Scientist: The target is a bacterial CSD domain-containing protein: MQGKVKMFNQEKGYGFITLEDGRDVFFHYSQLMMEGFKTIDADAKVEFELVETERGLQAHNIVKL

The starting nanobody, numbered sequentially along its chain, is: DVQLVESGGGLVQPGGSLRLSCAASGRISSDDVMGWFRQAPGKEREFIGAIALEGGITFYALSEYGRFTISRDNSKNTLYLQMNSLRPEDTAVYYCAALDPADWYDLDAEAYWGQGTLVTVSS

This is the structural model for those sequences.
Amino acid sequence: MQGKVKMFNQEKGYGFITLEDGRDVFFHYSQLMMEGFKTIDADAKVEFELVETERGLQAHNIVKL
Amino acid sequence: DVQLVESGGGLVQPGGSLRLSCAASGRISSDDVMGWFRQAPGKEREFIGAIALEGGITFYALSEYGRFTISRDNSKNTLYLQMNSLRPEDTAVYYCAALDPADWYDLDAEAYWGQGTLVTVSS
């Protein structure tokens, strides 16, 4: 699934991705698939796995496109 | 620590509307996530939706787009749940929760919970 990063709080390690249908999905920095320091800029295009949890939808295995 | 008090529950007819409130006291961080859950008798607790206070970003359970809307009154430190088109299946105790966003992904992290407010949808 693809989306665009809406925000990322580097200090707290969380962010949101906006889906093509307009929904916002939470992600934790540990799901950013990169080596080294995990960070990502707003408006970055990403591909990810949408996972339903008991605390709602989350984006996992996030790859910058 | 955070203390949460839900209010606004009661008896409402099918098709009706109700607005629940969650008053937060104690220390609420500008980057906390606040959300609504519900639990019907004999069922597991169900996520409805939440708002990340930083940026005011709302997000909802997959099944709950359209009828329920979460909003926040910044001046009163109060979270709302607007429920429309209510059905008997919406009968439950509705709980407010708060959690640090760093812990939201961790399903084992304990949230702060209110006592709940009962909503009964019946003729």

All structures and binding effects here are computed, not measured.

What happens when the binder's Leu99, in CDR3, changes to Arg?

Colleague: That is predicted to weaken binding. Leu99 only grazes the target's Arg55, whereas Arg99 puts a second positive charge close to it, and the binder's Trp104 loses a backbone hydrogen bond to Arg55. Repulsion is the likely cause. The starting design remains our reference, the best so far.

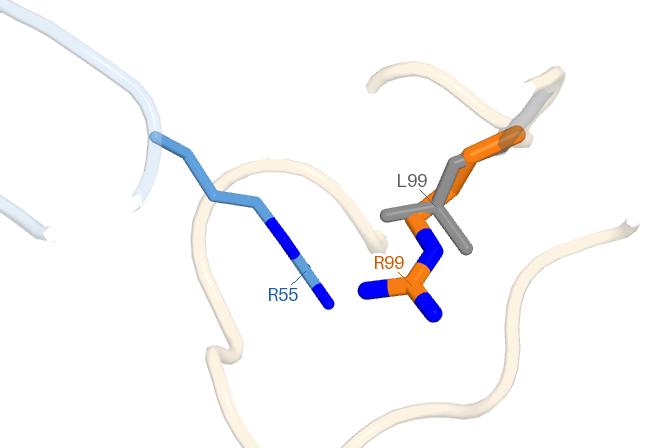
Leu99 to Arg beside target Arg55, with the old side chain gray, the new one orange and the target's residue blue. In every panel, a dashed line is a polar contact in that particular model; the text follows the consensus of the predictions, so the two can differ.

Scientist: And Glu54 to Leu, in CDR2?

Colleague: Predicted affinity is about the same, so the reference stays. The glutamate hydrogen-bonds to the target's Asn9 and Tyr14, while leucine hardly reaches either. Those bonds may be worth little because water competes for the same polar groups.

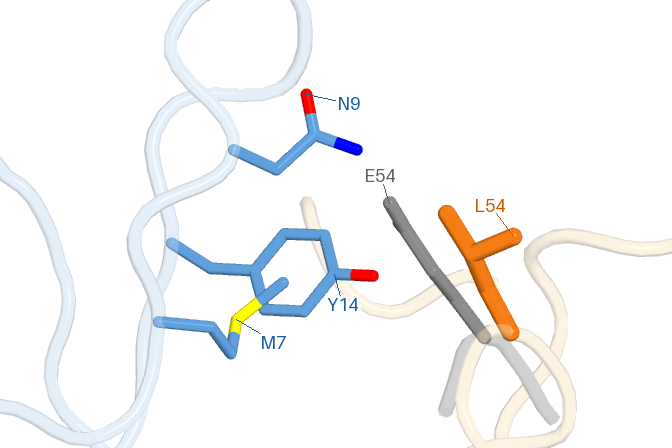
Glu54 to Leu, with target Met7, Asn9 and Tyr14.

Scientist: What does Ala109 to Tyr do in CDR3?

Colleague: The modelled interaction gets weaker, and alanine stays. Ala109 hydrogen-bonds to the target's Arg55 through its backbone. Tyrosine replaces that with a side-chain hydrogen bond and lies against the arginine, apparently a poor exchange.

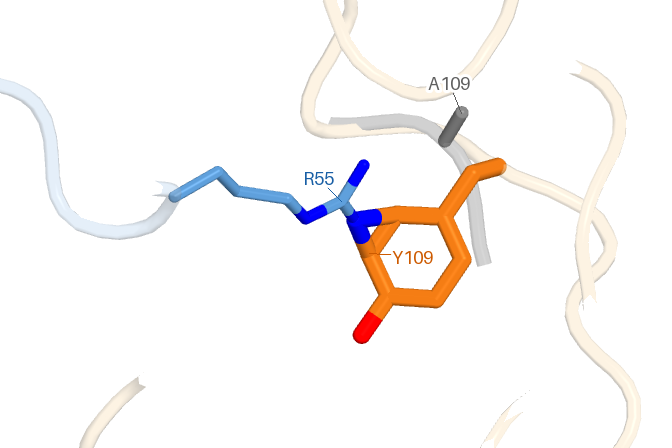
Ala109 to Tyr, with target Arg55.

Scientist: How about the binder's Glu54 to Lys?

Colleague: It is predicted to be harmless, but is not carried forward. Like leucine, lysine gives up the hydrogen bonds to the target's Asn9 and Tyr14 and only brushes them. Even a reversed charge seems to matter little here.

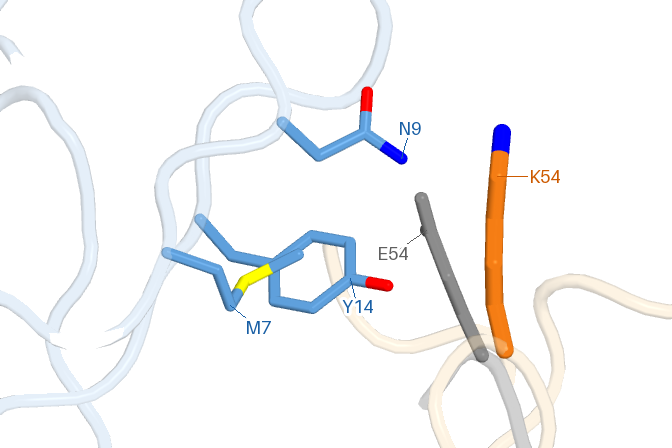
Glu54 to Lys, with target Met7, Asn9 and Tyr14.

Scientist: And the binder's Ala109 to Gln?

Colleague: Predicted binding is essentially unchanged, and the reference stands. Glutamine keeps the backbone hydrogen bond to the target's Arg55. Set beside tyrosine, this suggests that a larger side chain is acceptable provided that bond survives.

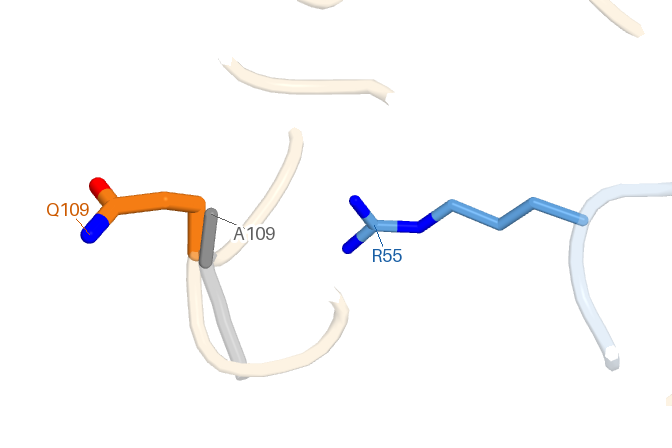
Ala109 to Gln, with target Arg55.

Scientist: What comes of Gly55 to Glu, in CDR2?

Colleague: This variant is predicted to bind more tightly and becomes the reference. Glycine had no lasting contact, whereas glutamate rests against the target's Met7 and Tyr14 and hydrogen-bonds to that tyrosine. The binder's Glu54 loses its bonds to Asn9 and Tyr14, but those already looked dispensable. The gain plausibly comes from combining packing with a polar contact.

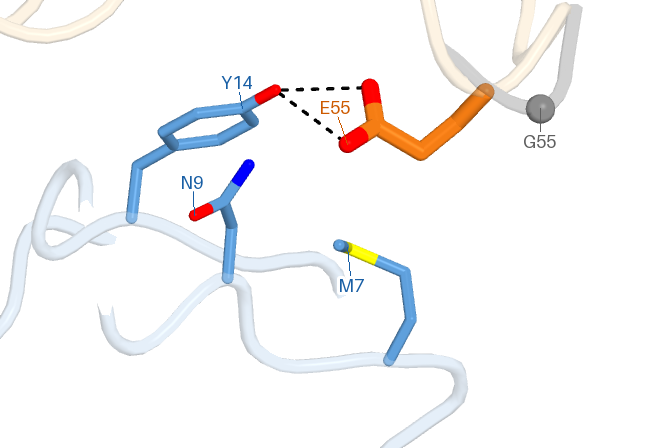
Gly55 to Glu, with target Met7, Asn9 and Tyr14.

Scientist: The next step is Tyr105 to Trp, in CDR3. How does it fare?

Colleague: Predicted affinity is higher, so Trp105 joins Glu55 in the reference. Tyrosine lay against the target's His28 and Gln31 and hydrogen-bonded to Gln31. Tryptophan concentrates on His28, both touching it and hydrogen-bonding to it. Its indole, a broad ring with an NH donor, may be the better partner for histidine.

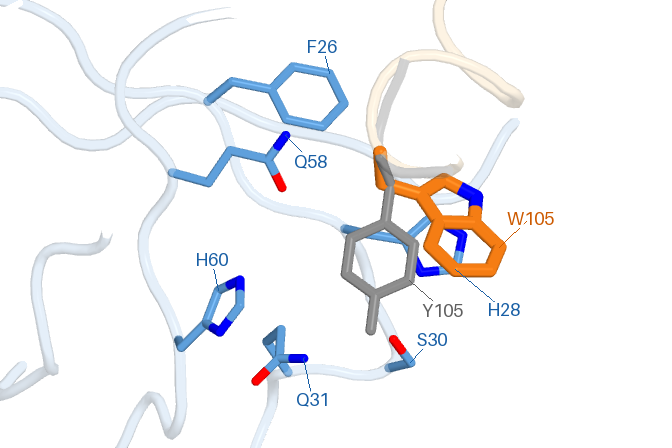
Tyr105 to Trp, with target residues including Phe26, His28 and Gln31.

Scientist: What about Pro101 to Ile, in the same loop?

Colleague: The modelled interaction gets stronger, and Ile101 enters the reference. Proline touched the target's Tyr14, while isoleucine also reaches Phe16 and Phe26, and the binder's Asp31 settles against the target's Lys12. A branched hydrophobic residue may suit this aromatic strand surface better than proline's constrained ring, though the added contacts need not be the cause.

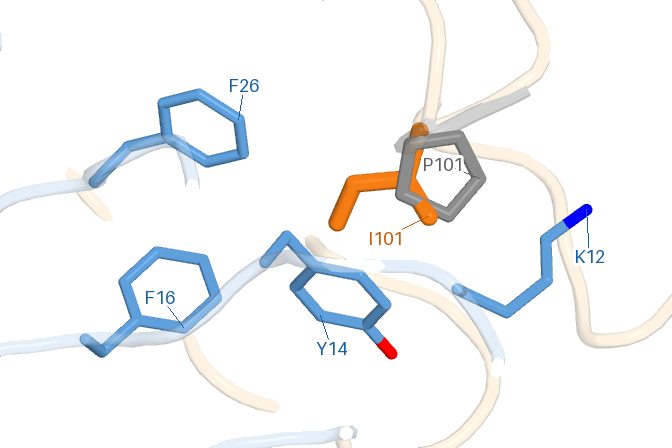
Pro101 to Ile, with target Lys12, Tyr14, Phe16 and Phe26.

Scientist: And Asp106 to Trp, also in CDR3?

Colleague: That is predicted to be harmful, so aspartate stays. Both residues make a backbone hydrogen bond to the target's Arg55, leaving no direct explanation. Next door, the binder's Trp105 gains packing with the target's Phe26, Gln31 and Gln58 but loses its hydrogen bond to His28, which may be the cost.

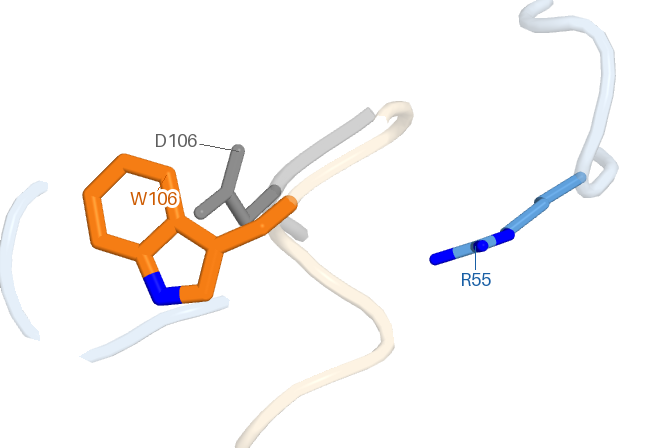
Asp106 to Trp, with target Arg55.

Scientist: What follows from changing the binder's Ile101 to Val?

Colleague: Predicted affinity holds level, and the reference keeps isoleucine. Valine retains contact with the target's Tyr14 but not with Phe16 or Phe26. Reaching those rings therefore seems unnecessary, and the earlier gain may owe more to replacing proline with a branched residue.

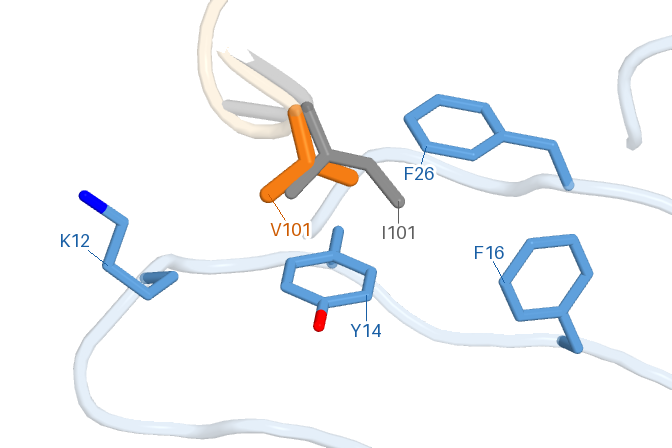
Ile101 to Val, with target Lys12, Tyr14, Phe16 and Phe26.

Scientist: And the binder's Asp106 to Gly?

Colleague: It is predicted to bind far more weakly and is set aside. The backbone bond to the target's Arg55 disappears. In the binder, Trp105 also loses its hydrogen bond to target His28, and Leu107 comes away from target Thr53 and Glu54. Glycine's flexibility may unsettle this stretch. Both replacements suggest that aspartate helps maintain the loop's shape.

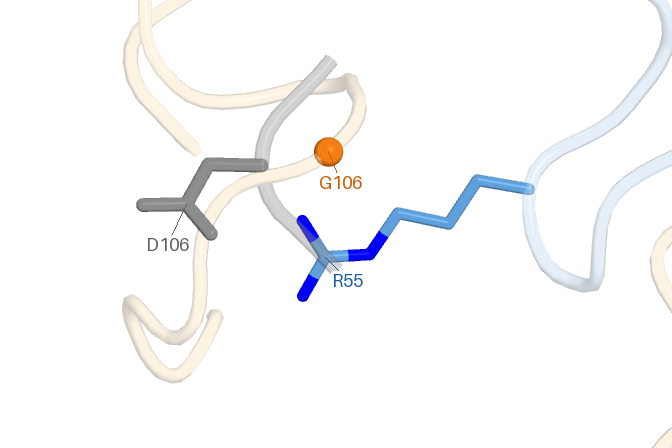
Asp106 to Gly, with target Arg55.

Scientist: How does Asp100 to Met, in CDR3, turn out?

Colleague: The change is predicted to be harmless, without displacing the reference. Aspartate forms a salt bridge with the target's Lys12, while methionine finds no stable partner. The binder's Asp31 also stops packing against that lysine, but its own salt bridge remains, perhaps making the other expendable.

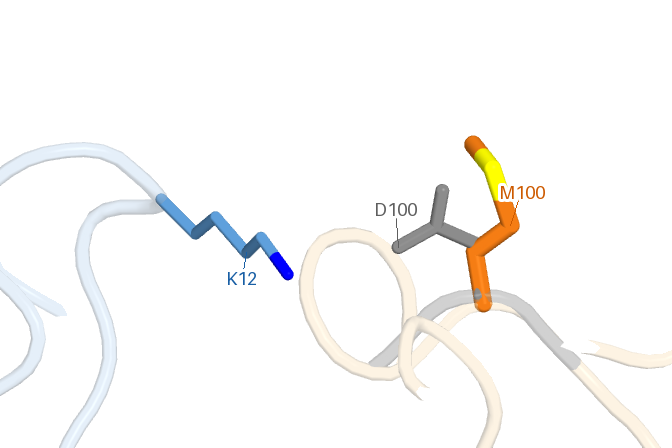
Asp100 to Met, with target Lys12.

Scientist: What about Asp31 to Leu, in CDR1?

Colleague: Predicted affinity is much lower, so Asp31 stays. Leucine loses both the salt bridge and the packing with the target's Lys12, although the binder's Asp32 picks up a bridge to it. In CDR3, Ile101 leaves target Phe16, and Trp105 trades its hydrogen bond to target His28 for contact with Gln31 and Gln58. Asp31 may thus help position the whole binder.

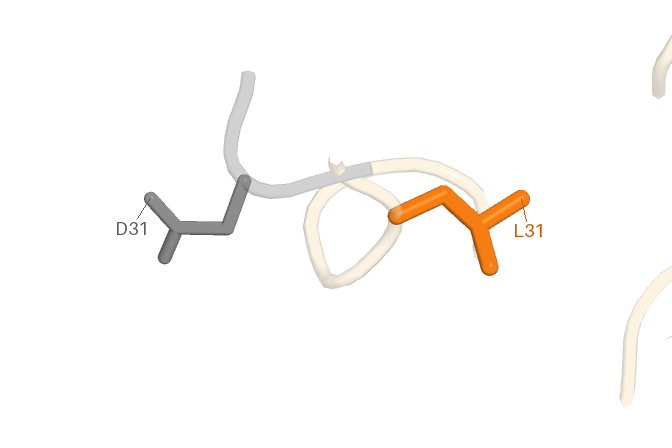
Asp31 to Leu, with the old binder laid onto the new pose and no target residue near enough to draw.

Scientist: And Ala102 to Arg, in CDR3?

Colleague: The modelled interaction is about as strong as before, leaving the reference in place. Alanine skims the target's Lys12 and His28, while arginine lies against Lys12. The binder's Glu54 gains a salt bridge to that lysine, and Asp31 loses its packing there. These shifts may cancel out.

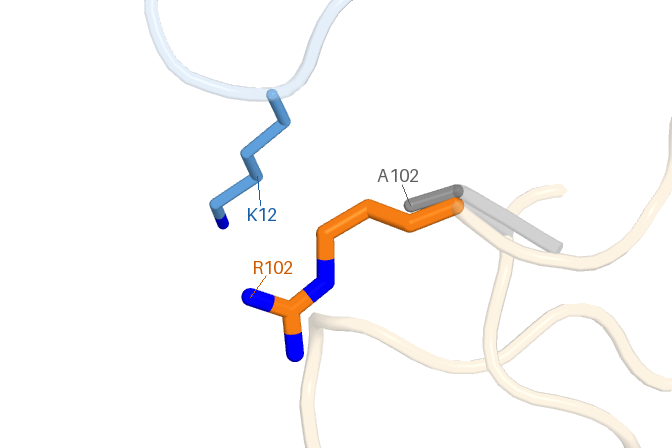
Ala102 to Arg, with target Lys12.

Scientist: What does Leu107 to Trp do in that loop?

Colleague: It is predicted to weaken binding greatly, and leucine is retained. Leucine fits against the target's Thr53, Glu54 and Arg55, but tryptophan keeps only Thr53. Its rigid ring is probably too bulky to settle along this target loop.

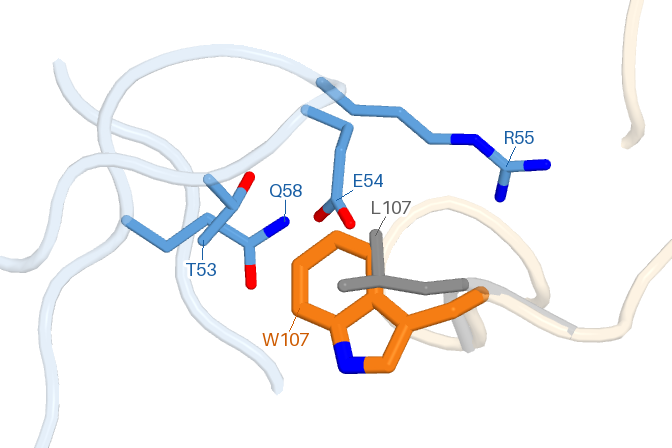
Leu107 to Trp, with target Thr53, Glu54, Arg55 and Gln58.

Scientist: And the binder's Leu107 to Glu?

Colleague: Predicted affinity hardly moves, so the reference stands. Glutamate gives up packing with the target's Thr53 and Arg55, but still touches Glu54 and hydrogen-bonds to its backbone, perhaps offsetting the closeness of their negative charges. Fit seems to matter more here than hydrophobicity.

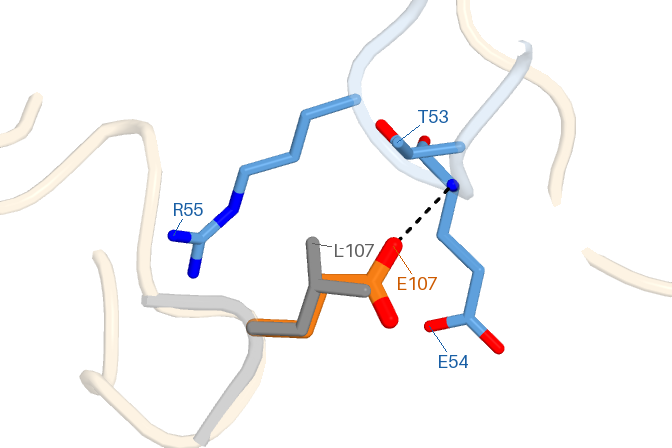
Leu107 to Glu, with target Thr53, Glu54 and Arg55.

Scientist: Which design ranks highest overall?

Colleague: The one combining Gly55 to Glu, Tyr105 to Trp and Pro101 to Ile. It is predicted to bind far more tightly than the start, with a confidently modelled interface. Its sequence is: DVQLVESGGGLVQPGGSLRLSCAASGRISSDDVMGWFRQAPGKEREFIGAIALEEGITFYALSEYGRFTISRDNSKNTLYLQMNSLRPEDTAVYYCAALDIADWWDLDAEAYWGQGTLVTVSS

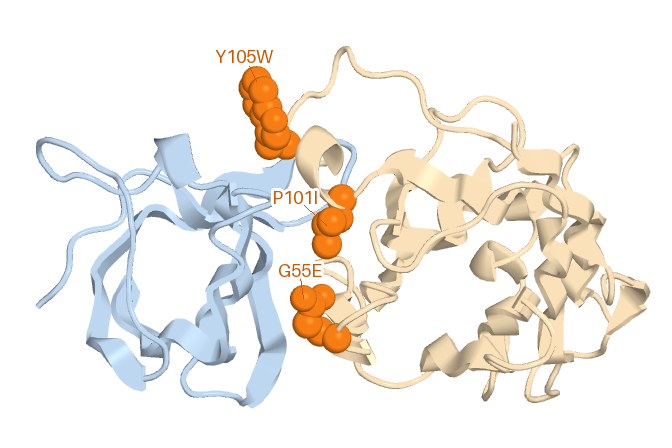
The whole final complex, with the target pale blue, the binder pale orange and side chains that differ from the start as orange spheres.

Scientist: So what does this target want from a binder?

Colleague: The predictions favor hydrophobic cover for its aromatic strands. The binder's Ala52, Ile57 and Phe59 meet target Phe16, Trp104 meets Phe26, and Ile or Val at 101 meets Tyr14. They also favor side chains that both pack and hydrogen-bond, with the binder's Glu55 at target Tyr14 and Trp105 at His28.

The target's Arg55 is held by the backbone of binder residues 103, 104, 106 and 109, with framework Phe47 alongside, while its Lys12 is best served by keeping the binder's Asp31. Binder positions 54, 100 and 102 tolerate the replacements tried. The predictions favor keeping Asp106, and avoiding a positive charge at 99 or a bulky aromatic ring at 107 or 109.